The binder covers a face of elongation factor 1-beta, from the archaeon Methanothrix, where a greasy strand lies beside a strongly acidic edge. The binder is a nanobody, a single antibody domain that reaches its target mainly through three loops, CDR1, CDR2 and CDR3. Every structure and every outcome described here was computed; nothing was measured in a laboratory.

Target sequence: MGDAAVRMKVMPESTDVDLEKLAEDIRKAVPSFARMHAIEQKPIAFGLKALIVVTIMDDKGGRSPDEIEEAVRKLPGVESVEVEEVGLI
Starting binder sequence: QVQLQESGGGLVQAGGSLRLSCAASGTISRIIIMGWYRQAPGKERELVASIYRNGHKNYADSVKGRFTISRDNAKNTVYLQMNSLKPEDTAVYYCAVLALVPSSGGTVELYWGQGTQVTVSS

Predicted starting complex, target first:
Amino acid sequence: MGDAAVRMKVMPESTDVDLEKLAEDIRKAVPSFARMHAIEQKPIAFGLKALIVVTIMDDKGGRSPDEIEEAVRKLPGVESVEVEEVGLI
Amino acid sequence: QVQLQESGGGLVQAGGSLRLSCAASGTISRIIIMGWYRQAPGKERELVASIYRNGHKNYADSVKGRFTISRDNAKNTVYLQMNSLKPEDTAVYYCAVLALVPSSGGTVELYWGQGTQVTVSS
């Protein structure tokens, strides 16, 4: 039974975005076919930090990482979501 | 790709003023943050000022009240007005731009200018 790790870089709109609040919103937004593995803050530039989000999903369940990405992109305070890697584990 | 064109550096006496500009060109979906770093010989590169897409500005403590950052969104250009210059402002000033660029899925990238020398004589 194979799982896939989906790693996303979530850029907030500005430094005014409460990253802990956004992280919690992300945890709540992850669709039921996937599970939260980790969220870490990564400094990017200008004092802005991204959230690096890793979720786990069944690689053969007929669902797409795009569904996770879109759920996160709809959240308030999100400038962009980029899927950096999808890896079988 | 994104290219940055800096201008406005030079030699000035203490108490004087300079205005730096930096224009971003290339294939850009949007610019998120523009700003200026500086690096004096033997020192680490440090943030001087930044301006966000929404207009929020941030300044290093050492330049507050003396430097003003602004941007012209139509030209993708950032300006740094440097007043009351001091010898300790002497450094190479680098434009930096954080931009969303088209790629598979879109990518936020950091771009650097080549740097422009600012020298403040006493």

Residues were numbered sequentially along each chain. On the target, I44, A45, F46 and L48 formed the greasy strand, with M11 close by. D66, E69, E79 and E82 supplied negative charge, interrupted by the positive R73, and the loop E13 to D16 formed a polar rim. In the starting binder, R30 (CDR1) paired with the target's E79. I33 (CDR1), S50 (CDR2) and A96 and L98 (CDR3) gathered around F46, while Y52 (CDR2) lay over S14 and T15. Each design below was compared with the working design, meaning the best one so far.

### Design 1: G35D, G106I and L110G

The mutations were G35→D in CDR1 and G106→I and L110→G in CDR3. The interface with the target after these changes was predicted to be much less stable, so the starting binder remained the working design. L110 had rested against the target's A45, while G35 and G106 had only grazed F46 and E82. The variant's pose was too uncertain to show any new contacts. One plausible reason is that glycine, having no side chain, could not fill the place of L110.

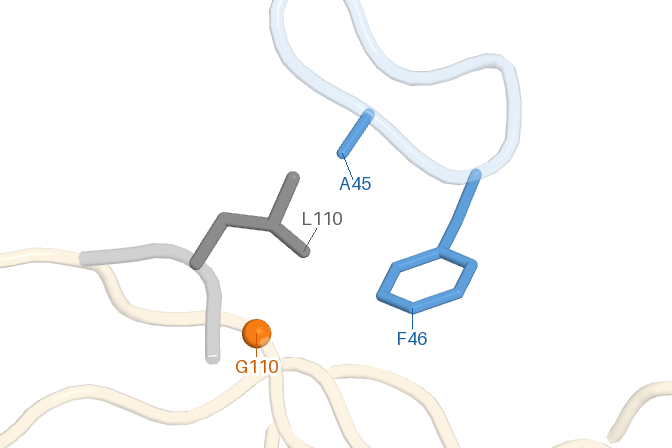
The binder's L110→G mutation, with the old side chain in gray, the new residue in orange and the target's A45 and F46 in blue. These views use one predicted model apiece and draw its polar contacts as dashes; the description keeps to bonds found in a majority of the models.

### Design 2: G105R and T107A

Both mutations, G105→R and T107→A, fell in CDR3. They were flagged together as a possible large gain in predicted affinity, and both were carried forward. G105 had merely brushed the target's V81, whereas R105 formed salt bridges with D66 and E69. A107 kept the contact with E82 that T107 had made. In CDR2, Y52 also reached E13 and L48, and H56 reached S14. Positive charge facing an acidic patch probably helped, although the pair was never separated.

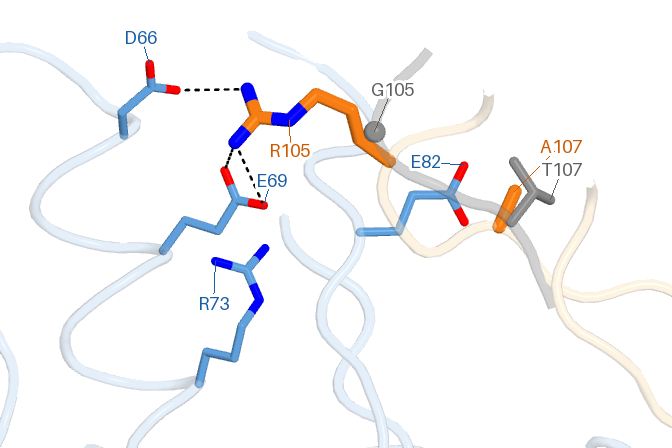
The binder's G105→R and T107→A mutations beside the target's D66, E69, R73 and E82.

### Design 3: S50N, N54R and G106K

S50→N and N54→R changed CDR2, and G106→K changed CDR3. Against the target, this variant was predicted to perform far worse than the working design, and it was dropped. S50 had sat against F46, N54 had skimmed E13 and S14, and G106 had lain lightly along S80, V81 and E82. No trustworthy pose emerged for the replacements. All three were bulkier than the originals, so crowding is a possible reason.

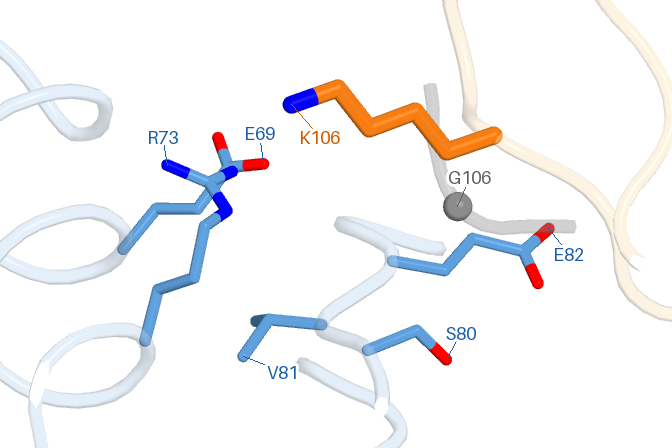
The binder's G106→K mutation near the target's E69, R73, S80, V81 and E82.

### Design 4: Y52W, H56N and L98Q

Y52→W and H56→N altered CDR2, and L98→Q altered CDR3. The interface after these mutations was predicted to be much less stable, and the working design stood. Y52 had covered E13, S14 and L48; H56 had touched S14 and D16 and hydrogen-bonded to T15 and D16; L98 had nestled against I44 and F46. The new contacts could not be modelled reliably. Putting polar glutamine beside greasy I44 and F46 may have been costly, but the three changes cannot be told apart.

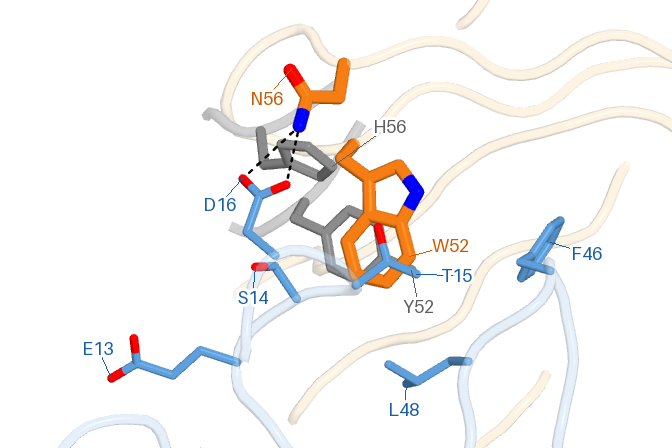
The binder's Y52→W and H56→N mutations around the target's E13, S14, T15, D16, F46 and L48.

### Design 5: G35T, R53I and G106D

This design combined G35→T in CDR1, R53→I in CDR2 and G106→D in CDR3. It was flagged as a possible large loss of predicted affinity, and none of it was kept. R53 had formed a salt bridge with the target's E79, while G35 and G106 had made only light contacts. The variant had no dependable pose. Isoleucine carries no charge to pair with E79, and aspartate would have added negative charge near E82; either could have contributed.

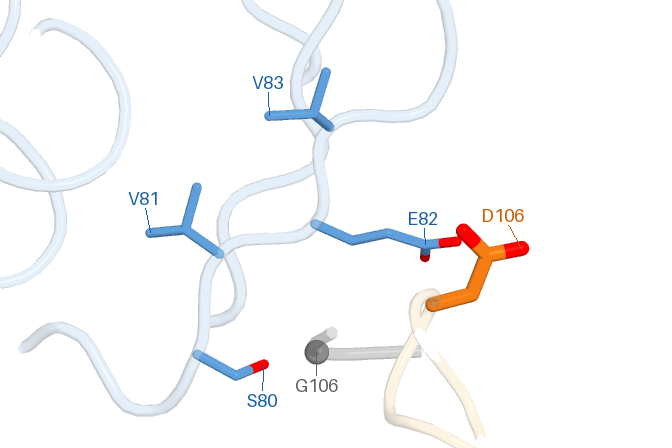
The binder's G106→D mutation laid onto the earlier design's pose, with the target's S80, V81, E82 and V83.

### Design 6: I32Q, I33L and R105Q

I32→Q and I33→L changed CDR1, and R105→Q changed CDR3. Against the target, the variant was predicted to perform far worse than the working design, which was retained. Q32 kept the contact with E79 and added a hydrogen bond to the backbone of P12, and L33 still met F46. Q105, however, lost both salt bridges, to D66 and E69, and L98 and L110 came away from F46. Neutral glutamine could not replace arginine's charge, which is the likeliest reason.

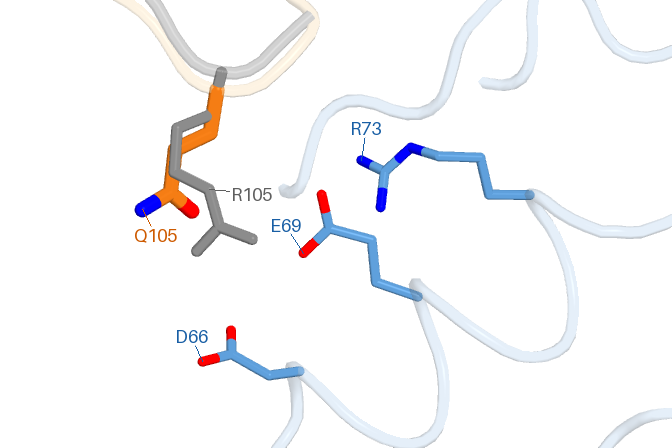
The binder's R105→Q mutation facing the target's D66, E69 and R73.

### Design 7: I33R and A96L

I33→R lay in CDR1 and A96→L in CDR3. The interface after the two mutations was predicted to be much less stable, so neither was adopted. I33 and A96 had both rested on the target's F46. The model gave no reliable placement for their replacements. A charged arginine in place of greasy I33 may have suited F46 poorly, though the larger leucine at 96 could also have mattered.

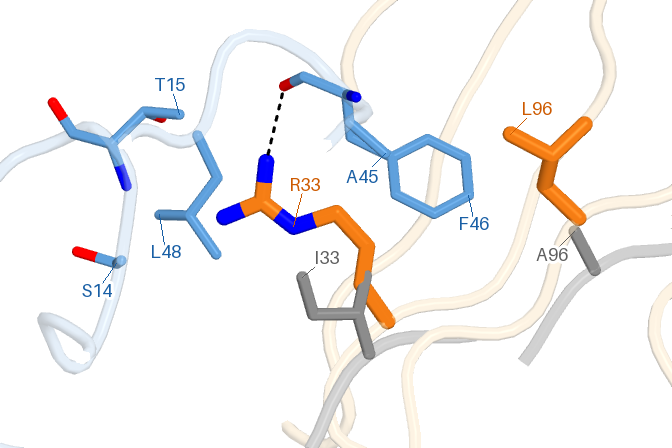
The binder's I33→R and A96→L mutations near the target's S14, T15, A45, F46 and L48.

### Design 8: R105W and V108W

Both mutations, R105→W and V108→W, were in CDR3. Together they were flagged as a possible large loss of predicted affinity, and R105 and V108 stayed. W108 spread over K9, M11, I44 and A50, where V108 had touched only M11. W105 gave up the salt bridges to D66 and E69 for faint contact with V81 and E82. Elsewhere, R30 lost its hydrogen bond to the backbone of E79. The extra greasy contact apparently did not repay the lost charge pairing.

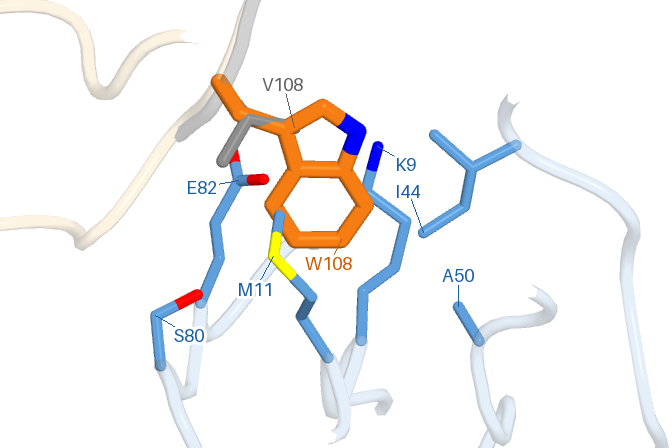
The binder's V108→W mutation over the target's K9, M11, I44, A50, S80 and E82.

### Design 9: R30N and N54R

R30→N changed CDR1 and N54→R changed CDR2. Against the target, this variant was predicted to perform worse than the working design, and it was set aside. R30 had held E79 through a salt bridge and a hydrogen bond to its backbone; N30 made no lasting contact. R54 merely grazed E13, much as N54 had. Loss of the positive charge opposite E79 is the simplest explanation.

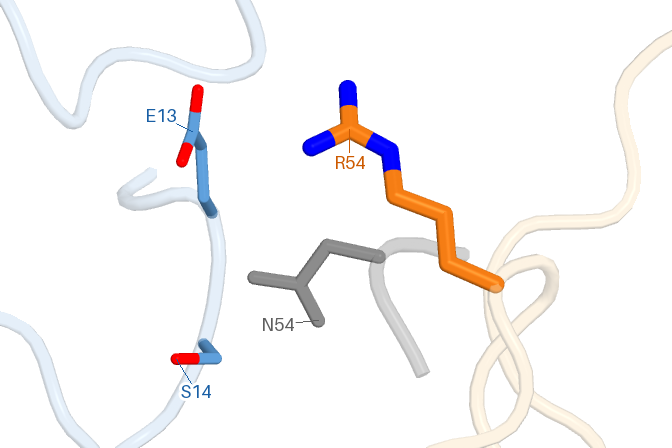
The binder's N54→R mutation beside the target's E13 and S14.

### Design 10: H56K and G106R

H56→K was in CDR2 and G106→R in CDR3. The interface after these mutations was predicted to be less stable, and the working design did not change. This was despite two new salt bridges, K56 with D16 and R106 with E69. K56 lost the contacts with S14 and T15, and N58 lost its hydrogen bond to T15. R106 also sat close to the target's R73, where repulsion between like charges may have offset some of the benefit.

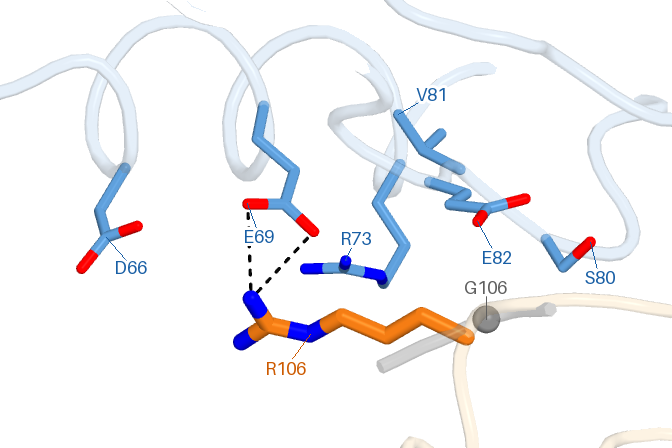
The binder's G106→R mutation among the target's D66, E69, R73, S80, V81 and E82.

### Design 11: Y52F, A96R and G106N

Y52→F changed CDR2, while A96→R and G106→N changed CDR3. The three were flagged together as a possible gain in predicted affinity, and all were carried forward. F52 lay against S14, T15 and L48, giving up E13. R96 still rested on F46, and N106 gained a hydrogen bond to E69. Yet L98 lost its firm contacts with I44 and F46, and R105 lost its salt bridge with D66. The polar N106 may have helped, but the contacts do not fully account for the result.

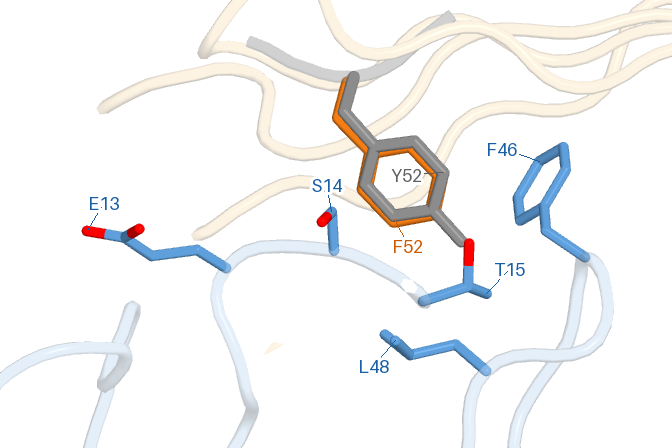
The binder's Y52→F mutation against the target's E13, S14, T15, F46 and L48.

### Design 12: L98I and N106S

Both mutations, L98→I and N106→S, were in CDR3. Against the target, the pair was predicted to perform worse than the working design, and N106 and L98 were kept. I98 settled more firmly on F46 than L98 had. S106 only skimmed V81 and E82, losing the hydrogen bond to E69, and L110 came off A45. Serine's shorter side chain may have been unable to reach E69.

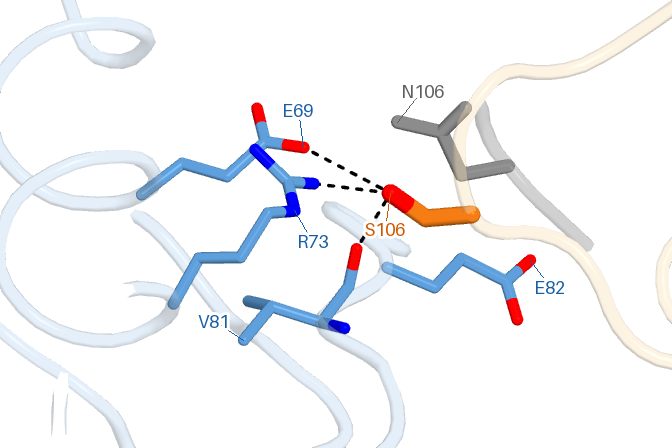
The binder's N106→S mutation near the target's E69, R73, V81 and E82.

### Design 13: N58K, V97T and L110M

N58→K changed CDR2, and V97→T and L110→M changed CDR3. The interface after these mutations was predicted to be much less stable, and the working design was left alone. K58 lost the hydrogen bond to T15, as did H56. T97 grazed F46 just as V97 had, while M110 moved from A45 to I44, and L98 regained I44. Weaker polar contact at T15 is a possible cause, but the drop seems larger than these shifts explain.

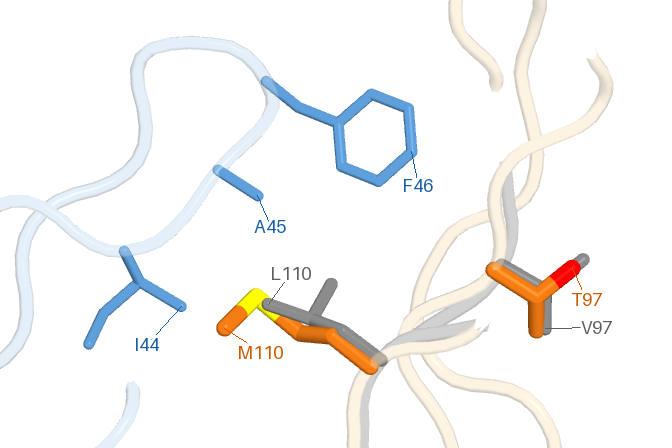
The binder's L110→M and V97→T mutations around the target's I44, A45 and F46.

### Design 14: M34W and H56N

M34→W fell in CDR1 and H56→N in CDR2. The pair was flagged as a possible no-op for predicted affinity, and the working design was retained. W34 touched F46 as lightly as M34 had. N56 exchanged the hydrogen bond to T15 for ones to S14 and D16, and still lay against S14. One polar side chain had replaced another on a polar rim, which fits the small effect.

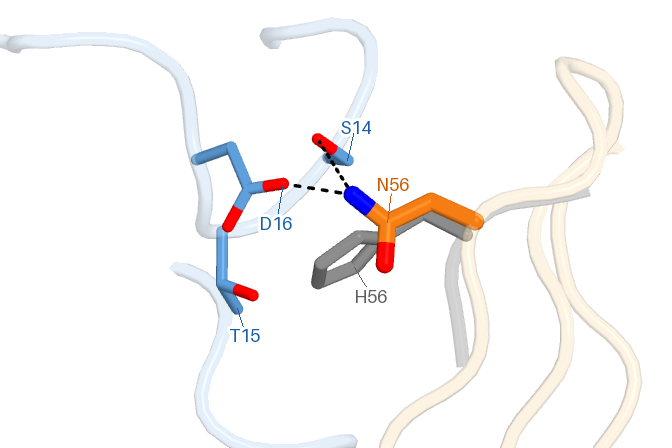
The binder's H56→N mutation beside the target's S14, T15 and D16.

### Design 15: F52V, L98I and L110Y

F52→V changed CDR2, and L98→I and L110→Y changed CDR3. Against the target, the variant was predicted to perform far worse than the working design, so F52, L98 and L110 stayed. V52 kept S14 but lost T15 and L48. I98 gained I44 and A45, and Y110 left A45 for I44 and a hydrogen bond to K9. H56 and N58 both lost their hydrogen bonds to T15. Valine, smaller and not aromatic, probably covered the rim less well.

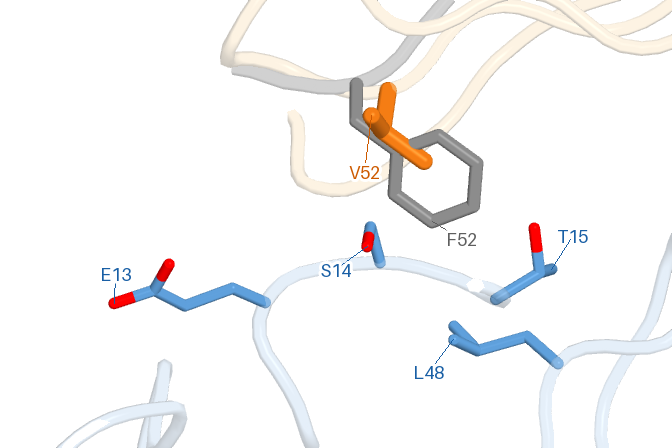
The binder's F52→V mutation against the target's E13, S14, T15 and L48.

### Design 16: N58T and R105Y

N58→T lay in CDR2 and R105→Y in CDR3. The interface after the two mutations was predicted to be about as stable as before, and neither was carried forward. T58 lost the hydrogen bond to T15. In this working design R105 had only skimmed V81, E82, V83 and E84, and Y105 did much the same. With no salt bridge at stake, replacing the arginine may have cost little.

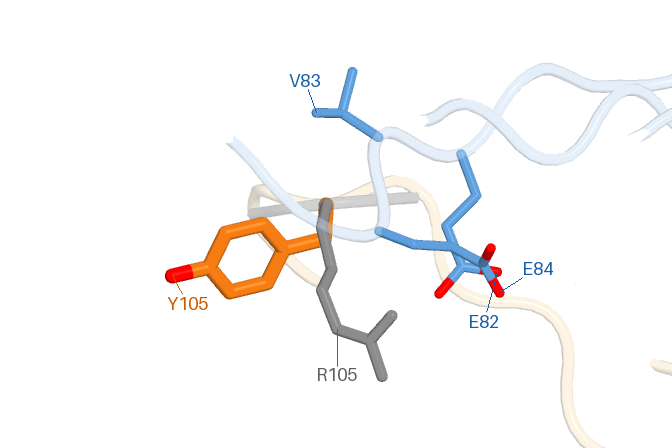
The binder's R105→Y mutation near the target's E82, V83 and E84.

### Design 17: I33V, S104P and E109R

I33→V changed CDR1, while S104→P and E109→R changed CDR3. Together they were flagged as a possible gain in predicted affinity, and all three were adopted. V33 still rested on F46, and positions 104 and 109 made no steady contact before or after. Elsewhere, L98 regained I44, and R105 again formed salt bridges with D66 and E69. Exchanging acidic E109 for a basic residue may have suited the acidic target, but the contacts do not show which mutation mattered.

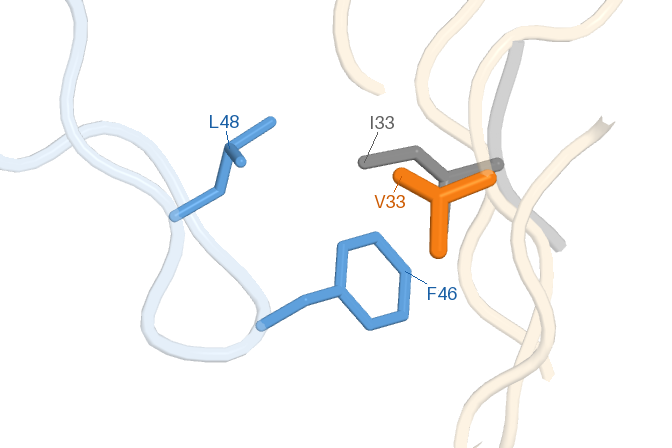
The binder's I33→V mutation beside the target's F46 and L48.

### The final binder

Design 17 was the overall best, predicted to be far better than the starting binder. It combined I33V, Y52F, A96R, S104P, G105R, G106N, T107A and E109R.

Final binder sequence: QVQLQESGGGLVQAGGSLRLSCAASGTISRIIVMGWYRQAPGKERELVASIFRNGHKNYADSVKGRFTISRDNAKNTVYLQMNSLKPEDTAVYYCRVLALVPSPRNAVRLYWGQGTQVTVSS

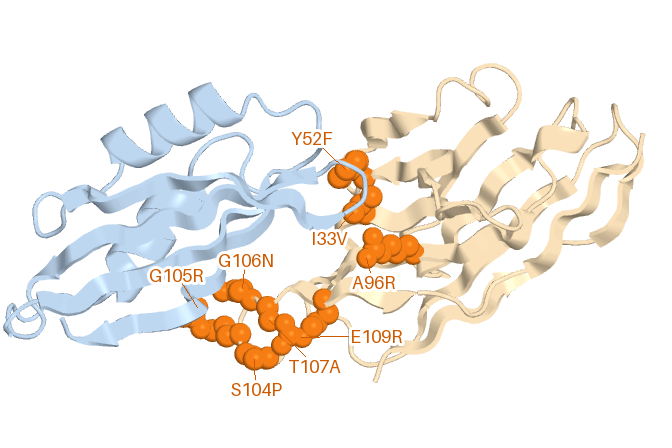
The whole final complex, with the target in pale blue, the binder in pale orange and the side chains that differ from the start shown as orange spheres.

### What this target wants from a binder

The predictions favored positive charge facing the acidic edge. R30 and R53 paired with E79, and R105 with D66 and E69; designs that removed any of these while they were paired fell, though always alongside other mutations. Charge alone was not enough: arginine at 106 formed a salt bridge near R73, yet its design still ranked lower. Asparagine there, bonded to E69, appeared in the better designs.

Around F46, the predictions favored a compact greasy residue at 33, where valine and isoleucine served well, and leucine at 98 and 110. Every design that replaced either leucine ranked lower, never with that change alone. Position 96 tolerated arginine.

At the polar rim, an aromatic ring at 52 was favored, with phenylalanine in the best designs, but tryptophan appeared in a failed combination. Position 56 accepted histidine and, in one pairing, asparagine. Asparagine at 58 could bond to T15, though threonine cost little in its one trial.

The predictions advise against giving up paired arginines for neutral residues, even large aromatic ones, and against trimming or making polar the side chains that cover the greasy strand. Because the mutations were always tested in groups, these preferences are best treated as starting points for single-mutation tests.